# Tuning a nanobody against a helical patch on HypA

The target is HypA, a bacterial hydrogenase maturation factor: MAHEMSVAEAIAVTVLKSARGERAQKVETISLEIGELTFLNPEQVTFWLRELFKNSEASDAEISCKTVPAKVRCKVCDYEGPLEVKDDPLLHTTLPVFACPRCGRGGLEIVEGKDYVIRSIEILKDS

The starting binder is a nanobody (VHH): QVQLQESGGGLVQAGGSLRLSCTVSGRTSDIVALGWFRQAAGKGREFVAAMNLIIGRTYHTDSVKGRFTISKDSAKNTMYLQMNSLKPEDTAVYYCAHTSNILYFDREEVYQNWGQGTQVTVSS

Computed backbone of the complex, before any changes:
Amino acid sequence: MAHEMSVAEAIAVTVLKSARGERAQKVETISLEIGELTFLNPEQVTFWLRELFKNSEASDAEISCKTVPAKVRCKVCDYEGPLEVKDDPLLHTTLPVFACPRCGRGGLEIVEGKDYVIRSIEILKDS
Amino acid sequence: QVQLQESGGGLVQAGGSLRLSCTVSGRTSDIVALGWFRQAAGKGREFVAAMNLIIGRTYHTDSVKGRFTISKDSAKNTMYLQMNSLKPEDTAVYYCAHTSNILYFDREEVYQNWGQGTQVTVSS
Repeated sequence: MAHEMSVAEAIAVTVLKSARGERAQKVETISLEIGELTFLNPEQVTFWLRELFKNSEASDAEISCKTVPAKVRCKVCDYEGPLEVKDDPLLHTTLPVFACPRCGRGGLEIVEGKDYVIRSIEILKDS
Repeated sequence: QVQLQESGGGLVQAGGSLRLSCTVSGRTSDIVALGWFRQAAGKGREFVAAMNLIIGRTYHTDSVKGRFTISKDSAKNTMYLQMNSLKPEDTAVYYCAHTSNILYFDREEVYQNWGQGTQVTVSS
């Protein structure tokens, strides 16, 4: 809850500062990408964004939210692909496996899926 | 290039009220939030309250919730801290400050420029 709210606050500040820097009358659409390894709930982020945007230039914006799968590269071999994750039913959580699925060694580098991104903002400007 | 000036401090009896003002001038376009901090004699500076100017949210430390209210007058570029039900432990120098950081408004280290401070003394 608090994690998603803090992320939504950061997104809302970024969107509104950007729109106001462009002197937008209205924000029409906001496209978000949320990395799998953020472990954010996209529905909760969107809920808080709608609350934060009330009475603003973005109050009627369409918000789309897309999950980006984790992608890793092994520094030892040439594997590049998904990061193995396992459900832990006792903790009701998903845990990443940091061993390379091809060679079995450590040293995986995360290349996608660890961050959230505001992909685009569409605005309406007065001519 | 941002200048901040506090006013409104003074001596007040416990249970009383004061209203602090923070007037902001200079190049304000990058400001995300304004904050109030206080420093009691012999102690470090602590967070009191902040206002996110972009989204309109306010934040208060637990010890002042329900007693202190932060607000602003955009026409005057002035932020206020209304302090009610004052206690001797509220005695401190109160500072206002600004930040362009988008989170962590309760952390002193994210603030860029500070006012000179105004003394609030609450007698028992």

The site is mainly one face of a helix near HypA's N-terminus. Its nonpolar middle, Ala10, Ala12 and Val13, lies between Ser6 and Glu9 at one end and Lys17 and Arg20 at the other.

From the nanobody's CDR2 loop, Ile54 rests against HypA Val13 and Lys17 and makes a backbone hydrogen bond to Arg20. Binder Ile55 covers HypA Glu9, Ala12 and Val13, while binder Arg57 forms a salt bridge with Glu9 and leans on HypA Leu52. From CDR3, Ile102 meets the target's Ala10 and Val13, and Leu103 its Ser6 and Ala10.

Residues are numbered sequentially along each chain, not by an antibody scheme, and each variant is built on the best design so far, the current lead. All structures and outcomes here are computed predictions, not measurements, and real binding may differ.

## 1. p.Arg57Lys and p.Leu103Tyr

For p.Arg57Lys with p.Leu103Tyr, the predicted effect is unfavorable for binding. Lys57 keeps the salt bridge to HypA Glu9 but loses HypA Leu52. Tyr103 stays on the target's Ala10 and trades its Ser6 for a hydrogen bond to its Tyr116. Binder Ile55 also slips off HypA Val13. The new bond apparently cannot repay the lost packing, and the starting design remains the lead.

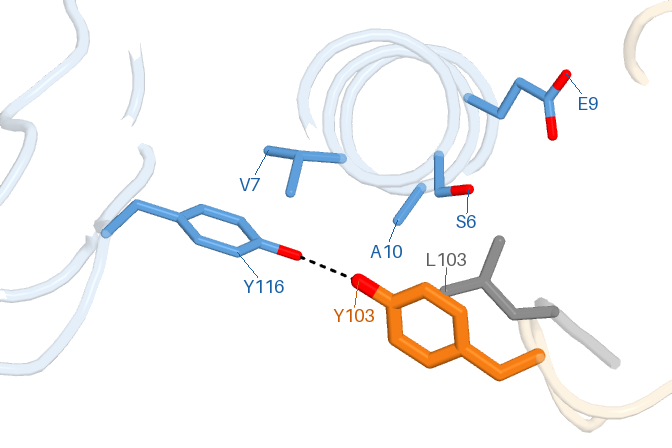
The p.Leu103Tyr change, with the old side chain in gray, the new one in orange, and HypA Ser6, Glu9, Ala10 and Tyr116 among the target residues in blue. The close-ups each come from a single predicted structure, whose polar contacts are dashed; the discussion ignores those that don't recur across predictions.

## 2. p.Ile102Leu

The change p.Ile102Leu is predicted to be unfavorable for binding. Leucine meets HypA Ala10 and Val13 just as isoleucine does, so the contacts do not explain the loss. A side chain that branches next to the backbone may fit this spot better. Ile102 stays.

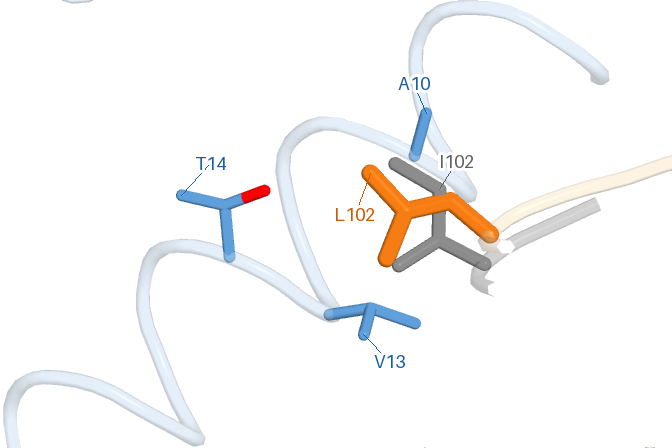
The p.Ile102Leu change beside HypA Ala10, Val13 and Thr14.

## 3. p.Asn52Gly

With the current lead as the baseline, p.Asn52Gly sharply lowers predicted affinity. Binder Asn52 only grazes HypA Val13, yet with glycine there the nanobody cannot be reliably placed on the target. Glycine frees the backbone, so one inference is that asparagine helps hold CDR2 in shape. The change is dropped.

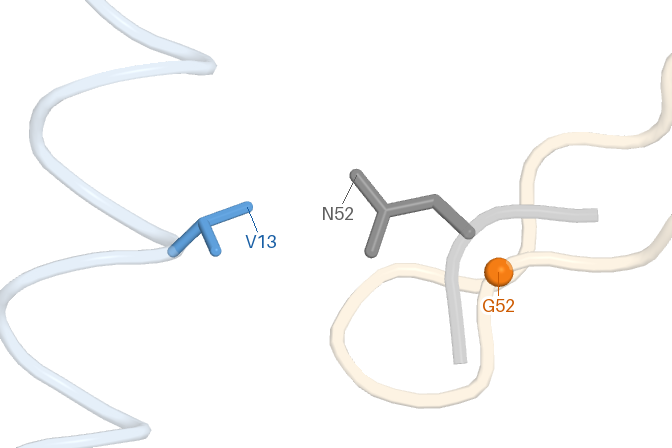
The p.Asn52Gly change near HypA Val13.

## 4. p.Ile54Phe and p.Arg57Asn

Next come p.Ile54Phe and p.Arg57Asn, and the predicted call is greatly reduced binding. In the lead, Ile54 lies against HypA Val13 and Lys17, and Arg57 pairs with HypA Glu9. The variant gives no dependable binding geometry and is discarded. The aromatic ring may crowd the helix, and neutral asparagine cannot form a salt bridge, but the two effects cannot be separated.

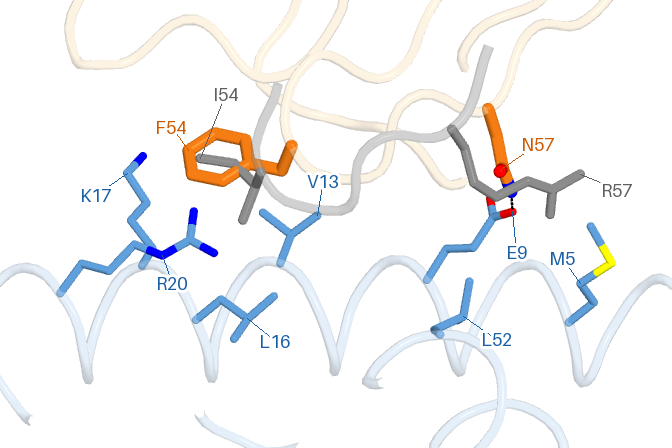
The p.Ile54Phe and p.Arg57Asn changes with HypA Glu9, Val13, Lys17, Arg20 and Leu52.

## 5. p.Leu53Asp and p.Ile54Thr

For the variant with p.Leu53Asp and p.Ile54Thr, computed binding shows a large loss relative to the current lead. Binder Leu53 has no steady target contact, whereas Ile54 covers HypA Val13 and Lys17. Where their replacements would sit is uncertain. Making both more polar could weaken that packing or unsettle the loop, and neither change is kept.

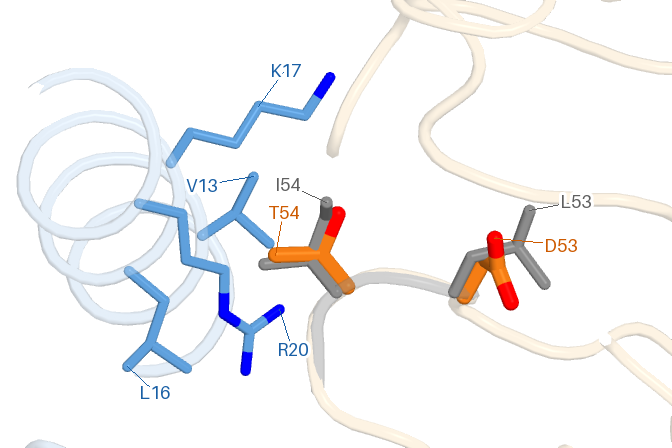
The p.Leu53Asp and p.Ile54Thr changes with HypA Val13, Leu16, Lys17 and Arg20.

## 6. p.Asp30Thr, p.Leu53Glu and p.Tyr59Phe

Together, p.Asp30Thr, p.Leu53Glu and p.Tyr59Phe are predicted to make a far poorer binder than the current lead. Beforehand, Asp30 in CDR1 brushes HypA Lys17, Tyr59 in CDR2 brushes HypA Glu9, and Leu53 has no consistent partner. Afterward, no convincing complex emerges. Such light contacts explain little, though this is again a setback involving an acid at position 53. The lead stands.

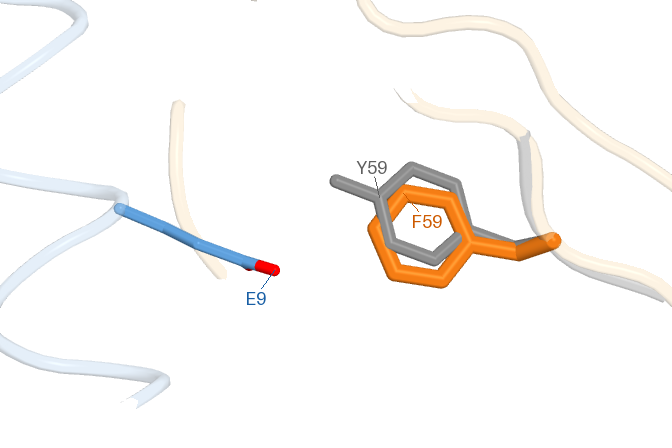
The p.Tyr59Phe change beside HypA Glu9, with the variant laid onto the earlier design's pose.

## 7. p.Asp30Gln and p.Ile54Asp

For p.Asp30Gln with p.Ile54Asp, the modelled effect is strongly unfavorable for binding. An acid at position 54 might seem suited to HypA Lys17 and Arg20, but the variant has no reliable placement. Aspartate would replace a hydrocarbon contact on HypA Val13 with a charge that is probably costly to bury. Losing Asp30's charge near Lys17 may also contribute. Both changes are dropped.

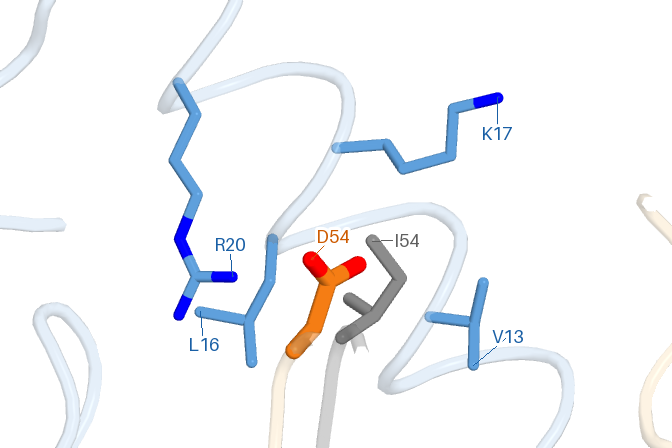
The p.Ile54Asp change with HypA Val13, Leu16, Lys17 and Arg20, overlaid on the earlier design's pose.

## 8. p.Ile55Phe

On its own, p.Ile55Phe is expected to be highly unfavorable for binding. Ile55 nestles among HypA Glu9, Ala12 and Val13, and with phenylalanine the binding mode becomes uncertain. Both side chains are hydrophobic, which points to size or shape: a broad, rigid ring may not fit here. Ile55 stays.

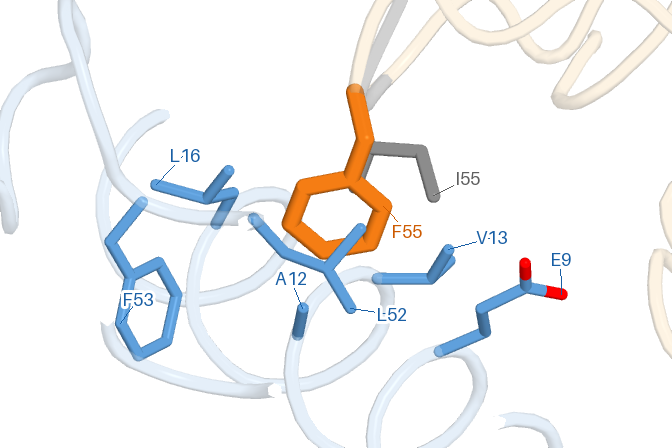
The p.Ile55Phe change with HypA Glu9, Ala12, Val13, Leu52 and Phe53, overlaid on the earlier design's pose.

## 9. p.Ile54Val and p.Tyr59Leu

Relative to the current lead, p.Ile54Val with p.Tyr59Leu greatly lowers predicted affinity. The complex is too uncertain to read new contacts from. Valine is a carbon smaller than isoleucine and may cover HypA Val13 and Lys17 less well, but removing the Tyr59 ring, which skims HypA Glu9, could matter too. The lead is unchanged.

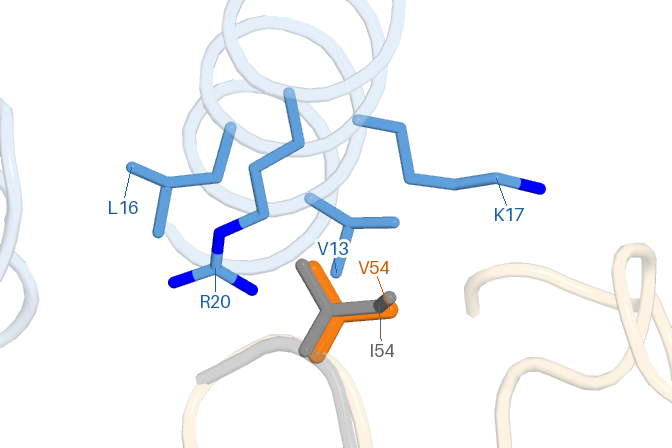
The p.Ile54Val change with HypA Val13, Leu16, Lys17 and Arg20.

## 10. p.Gly56Asp and p.Ile102Val

With p.Gly56Asp and p.Ile102Val, the predicted call is enhanced binding. Position 56 in CDR2 has no steady target contact before or after, and Val102 keeps isoleucine's partners, HypA Ala10 and Val13. The contacts at these positions therefore do not explain the gain. Valine retains the early branch that leucine lacks, and aspartate may restrain CDR2, but neither can take sole credit. This variant becomes the current lead.

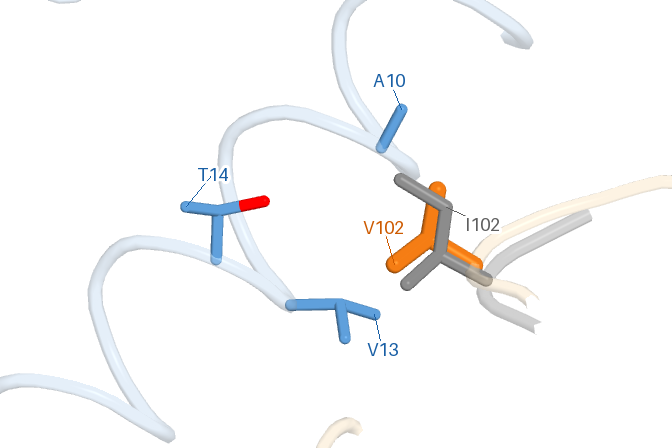
The p.Ile102Val change beside HypA Ala10, Val13 and Thr14.

## 11. p.Ile54Leu, p.Tyr59Asp and p.Val102Ala

Combining p.Ile54Leu, p.Tyr59Asp and p.Val102Ala gives a large loss in computed binding. In the current lead, Ile54 reaches HypA Leu16 as well as Val13 and Lys17, while the variant yields no trustworthy arrangement. Leucine changes the shape at 54, alanine offers less surface to HypA Ala10 and Val13, and Asp59 could repel HypA Glu9. Any of these might be responsible, and none is kept.

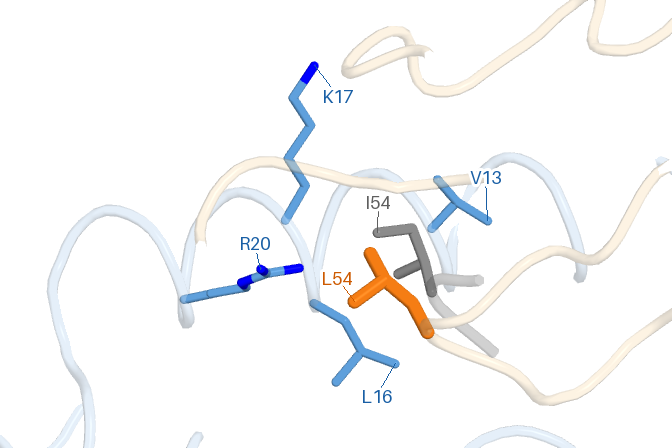
The p.Ile54Leu change with HypA Val13, Leu16, Lys17 and Arg20.

## 12. p.Leu103His

Against the current lead, p.Leu103His is predicted to leave binding about the same. Leucine lies against HypA Ser6 and Ala10. Histidine gives up Ala10, stays against Ser6 and adds a hydrogen bond to it. This looks like an even trade of nonpolar contact for polar, and the lead keeps Leu103.

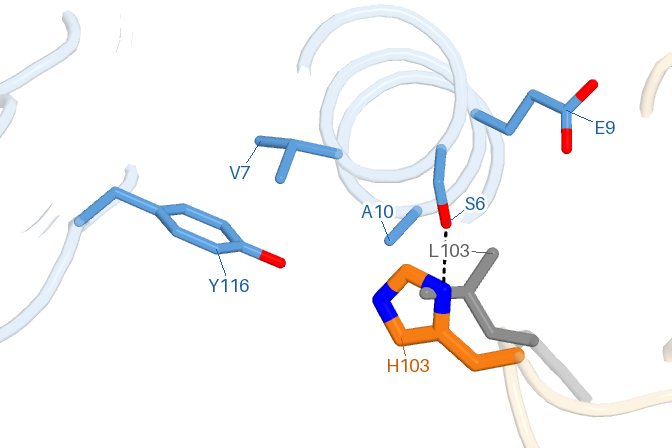
The p.Leu103His change with HypA Ser6, Glu9, Ala10 and Tyr116.

## 13. p.Ile55Leu, p.Leu103His and p.Tyr104Gly

For p.Ile55Leu, p.Leu103His and p.Tyr104Gly together, the predicted effect is favorable for binding. Leu55 keeps the contacts with HypA Glu9, Ala12 and Val13. Position 103 goes from resting on HypA Ser6 and Ala10 to merely grazing Ala10, and its CDR3 neighbor 104 has no steady target contact either way. Binder Arg57 loses its packing against Glu9 but keeps the salt bridge.

These contacts do not account for the gain. Since histidine alone is about neutral, a better fit at 55 or a more flexible CDR3 is a plausible source. All three changes pass into the new lead.

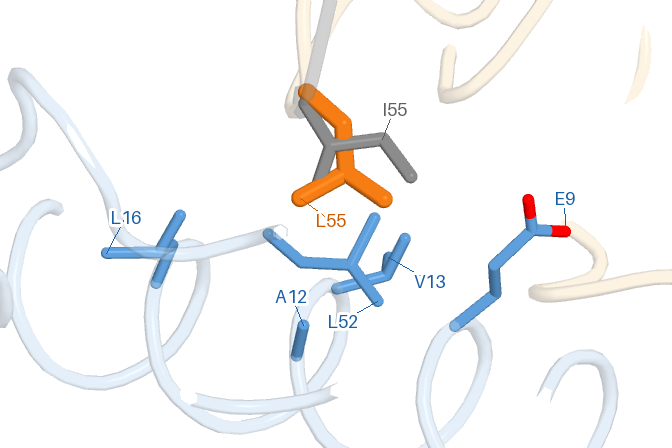
The p.Ile55Leu change with HypA Glu9, Ala12, Val13, Leu16 and Leu52.

## 14. p.Ser29Asp

The change p.Ser29Asp is modelled as roughly neutral for binding. Neither serine nor aspartate at this CDR1 position makes lasting contact with HypA, so the added charge probably has little to act on. The lead keeps Ser29.

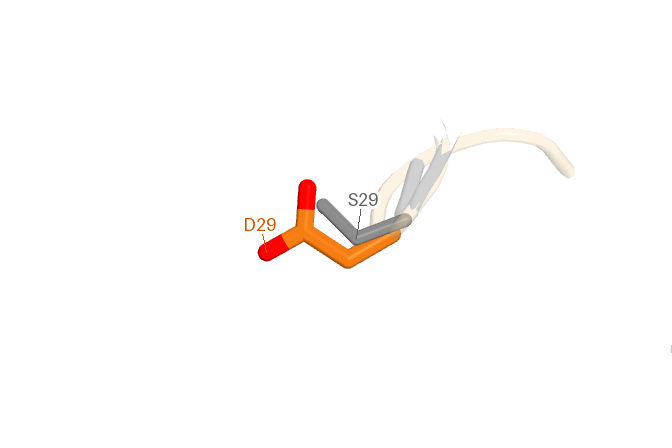
The p.Ser29Asp change, with no HypA residue close enough to be drawn.

## 15. p.Asp30Ala, p.Leu55Gly and p.Tyr59Trp

With the current lead as the baseline, p.Asp30Ala, p.Leu55Gly and p.Tyr59Trp steeply lower expected affinity. In the lead, Leu55 covers HypA Glu9, Ala12 and Val13, Tyr59 now rests on that same glutamate, and Asp30 lightly touches HypA Lys17. The variant cannot be positioned with confidence and is discarded. Deleting the side chain at 55 is a likely cause, although the other changes, including the bulky tryptophan, may share the blame.

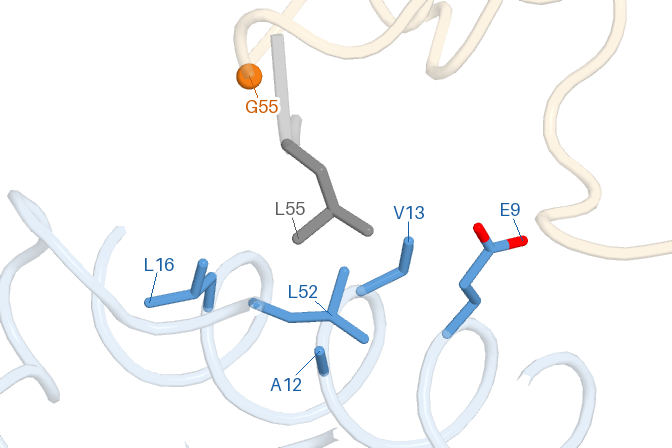
The p.Leu55Gly change with HypA Glu9, Ala12, Val13, Leu16 and Leu52, overlaid on the earlier design's pose.

## 16. p.Leu53Ile

For p.Leu53Ile, the predicted call is enhanced binding. Leucine has no steady target contact, and isoleucine only just reaches HypA Arg20. More happens in CDR3: Val102 gains contact with HypA Glu9, and His103 settles against HypA Ser6 and hydrogen-bonds to its backbone. The new branching in CDR2 may adjust how the whole nanobody sits on the helix. The change is kept.

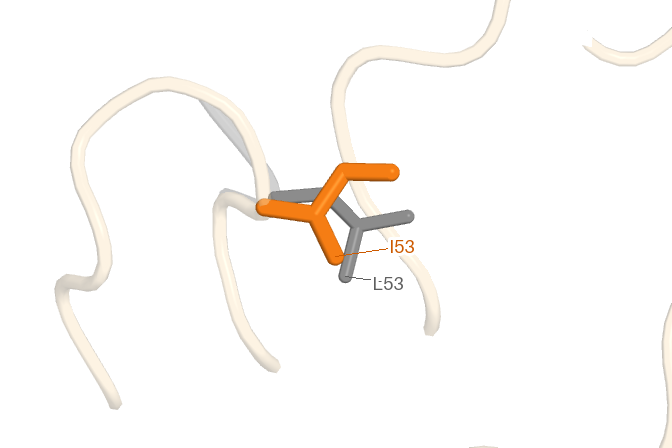
The p.Leu53Ile change, with no HypA residue near enough to be drawn.

## What HypA wants from a binder

Variant 16 is the best design overall: QVQLQESGGGLVQAGGSLRLSCTVSGRTSDIVALGWFRQAAGKGREFVAAMNIILDRTYHTDSVKGRFTISKDSAKNTMYLQMNSLKPEDTAVYYCAHTSNVHGFDREEVYQNWGQGTQVTVSS

It carries p.Leu53Ile, p.Ile55Leu, p.Gly56Asp, p.Ile102Val, p.Leu103His and p.Tyr104Gly. It is predicted to bind far better than the starting nanobody, with moderate confidence in the modelled interface.

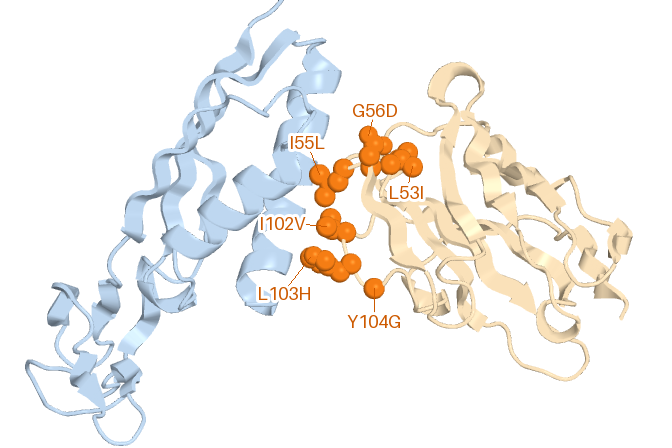
The final complex, with HypA in pale blue, the nanobody in pale orange and the side chains that differ from the start as orange spheres.

The predictions favor compact aliphatic side chains around HypA Val13, supplied here by binder Val32, Ile54, Leu55 and Val102. Ile54 also reaches the target's Leu16 and Lys17 and makes the backbone hydrogen bond to Arg20. Every variant that replaces it fares far worse, though always with other changes present. Position 55 suits leucine or isoleucine, and position 102 suits valine or isoleucine.

At the polar end of the site, the favored design keeps Arg57, which pairs with HypA Glu9 while reaching HypA Leu52. Position 103 accepts leucine or histidine, and in the final model His103 hydrogen-bonds to the target's Glu9 and Ser6 backbone. Just behind the main contacts, the predictions favor keeping binder Asn52 and placing isoleucine at 53.

The clearest things to avoid, each predicted to weaken binding on its own, are glycine at 52, phenylalanine at 55 and leucine at 102. With less certainty, because the changes come in groups, the predictions also disfavor acids at 53, glycine at 55, and replacing Asp30, Ile54, Arg57 or Tyr59.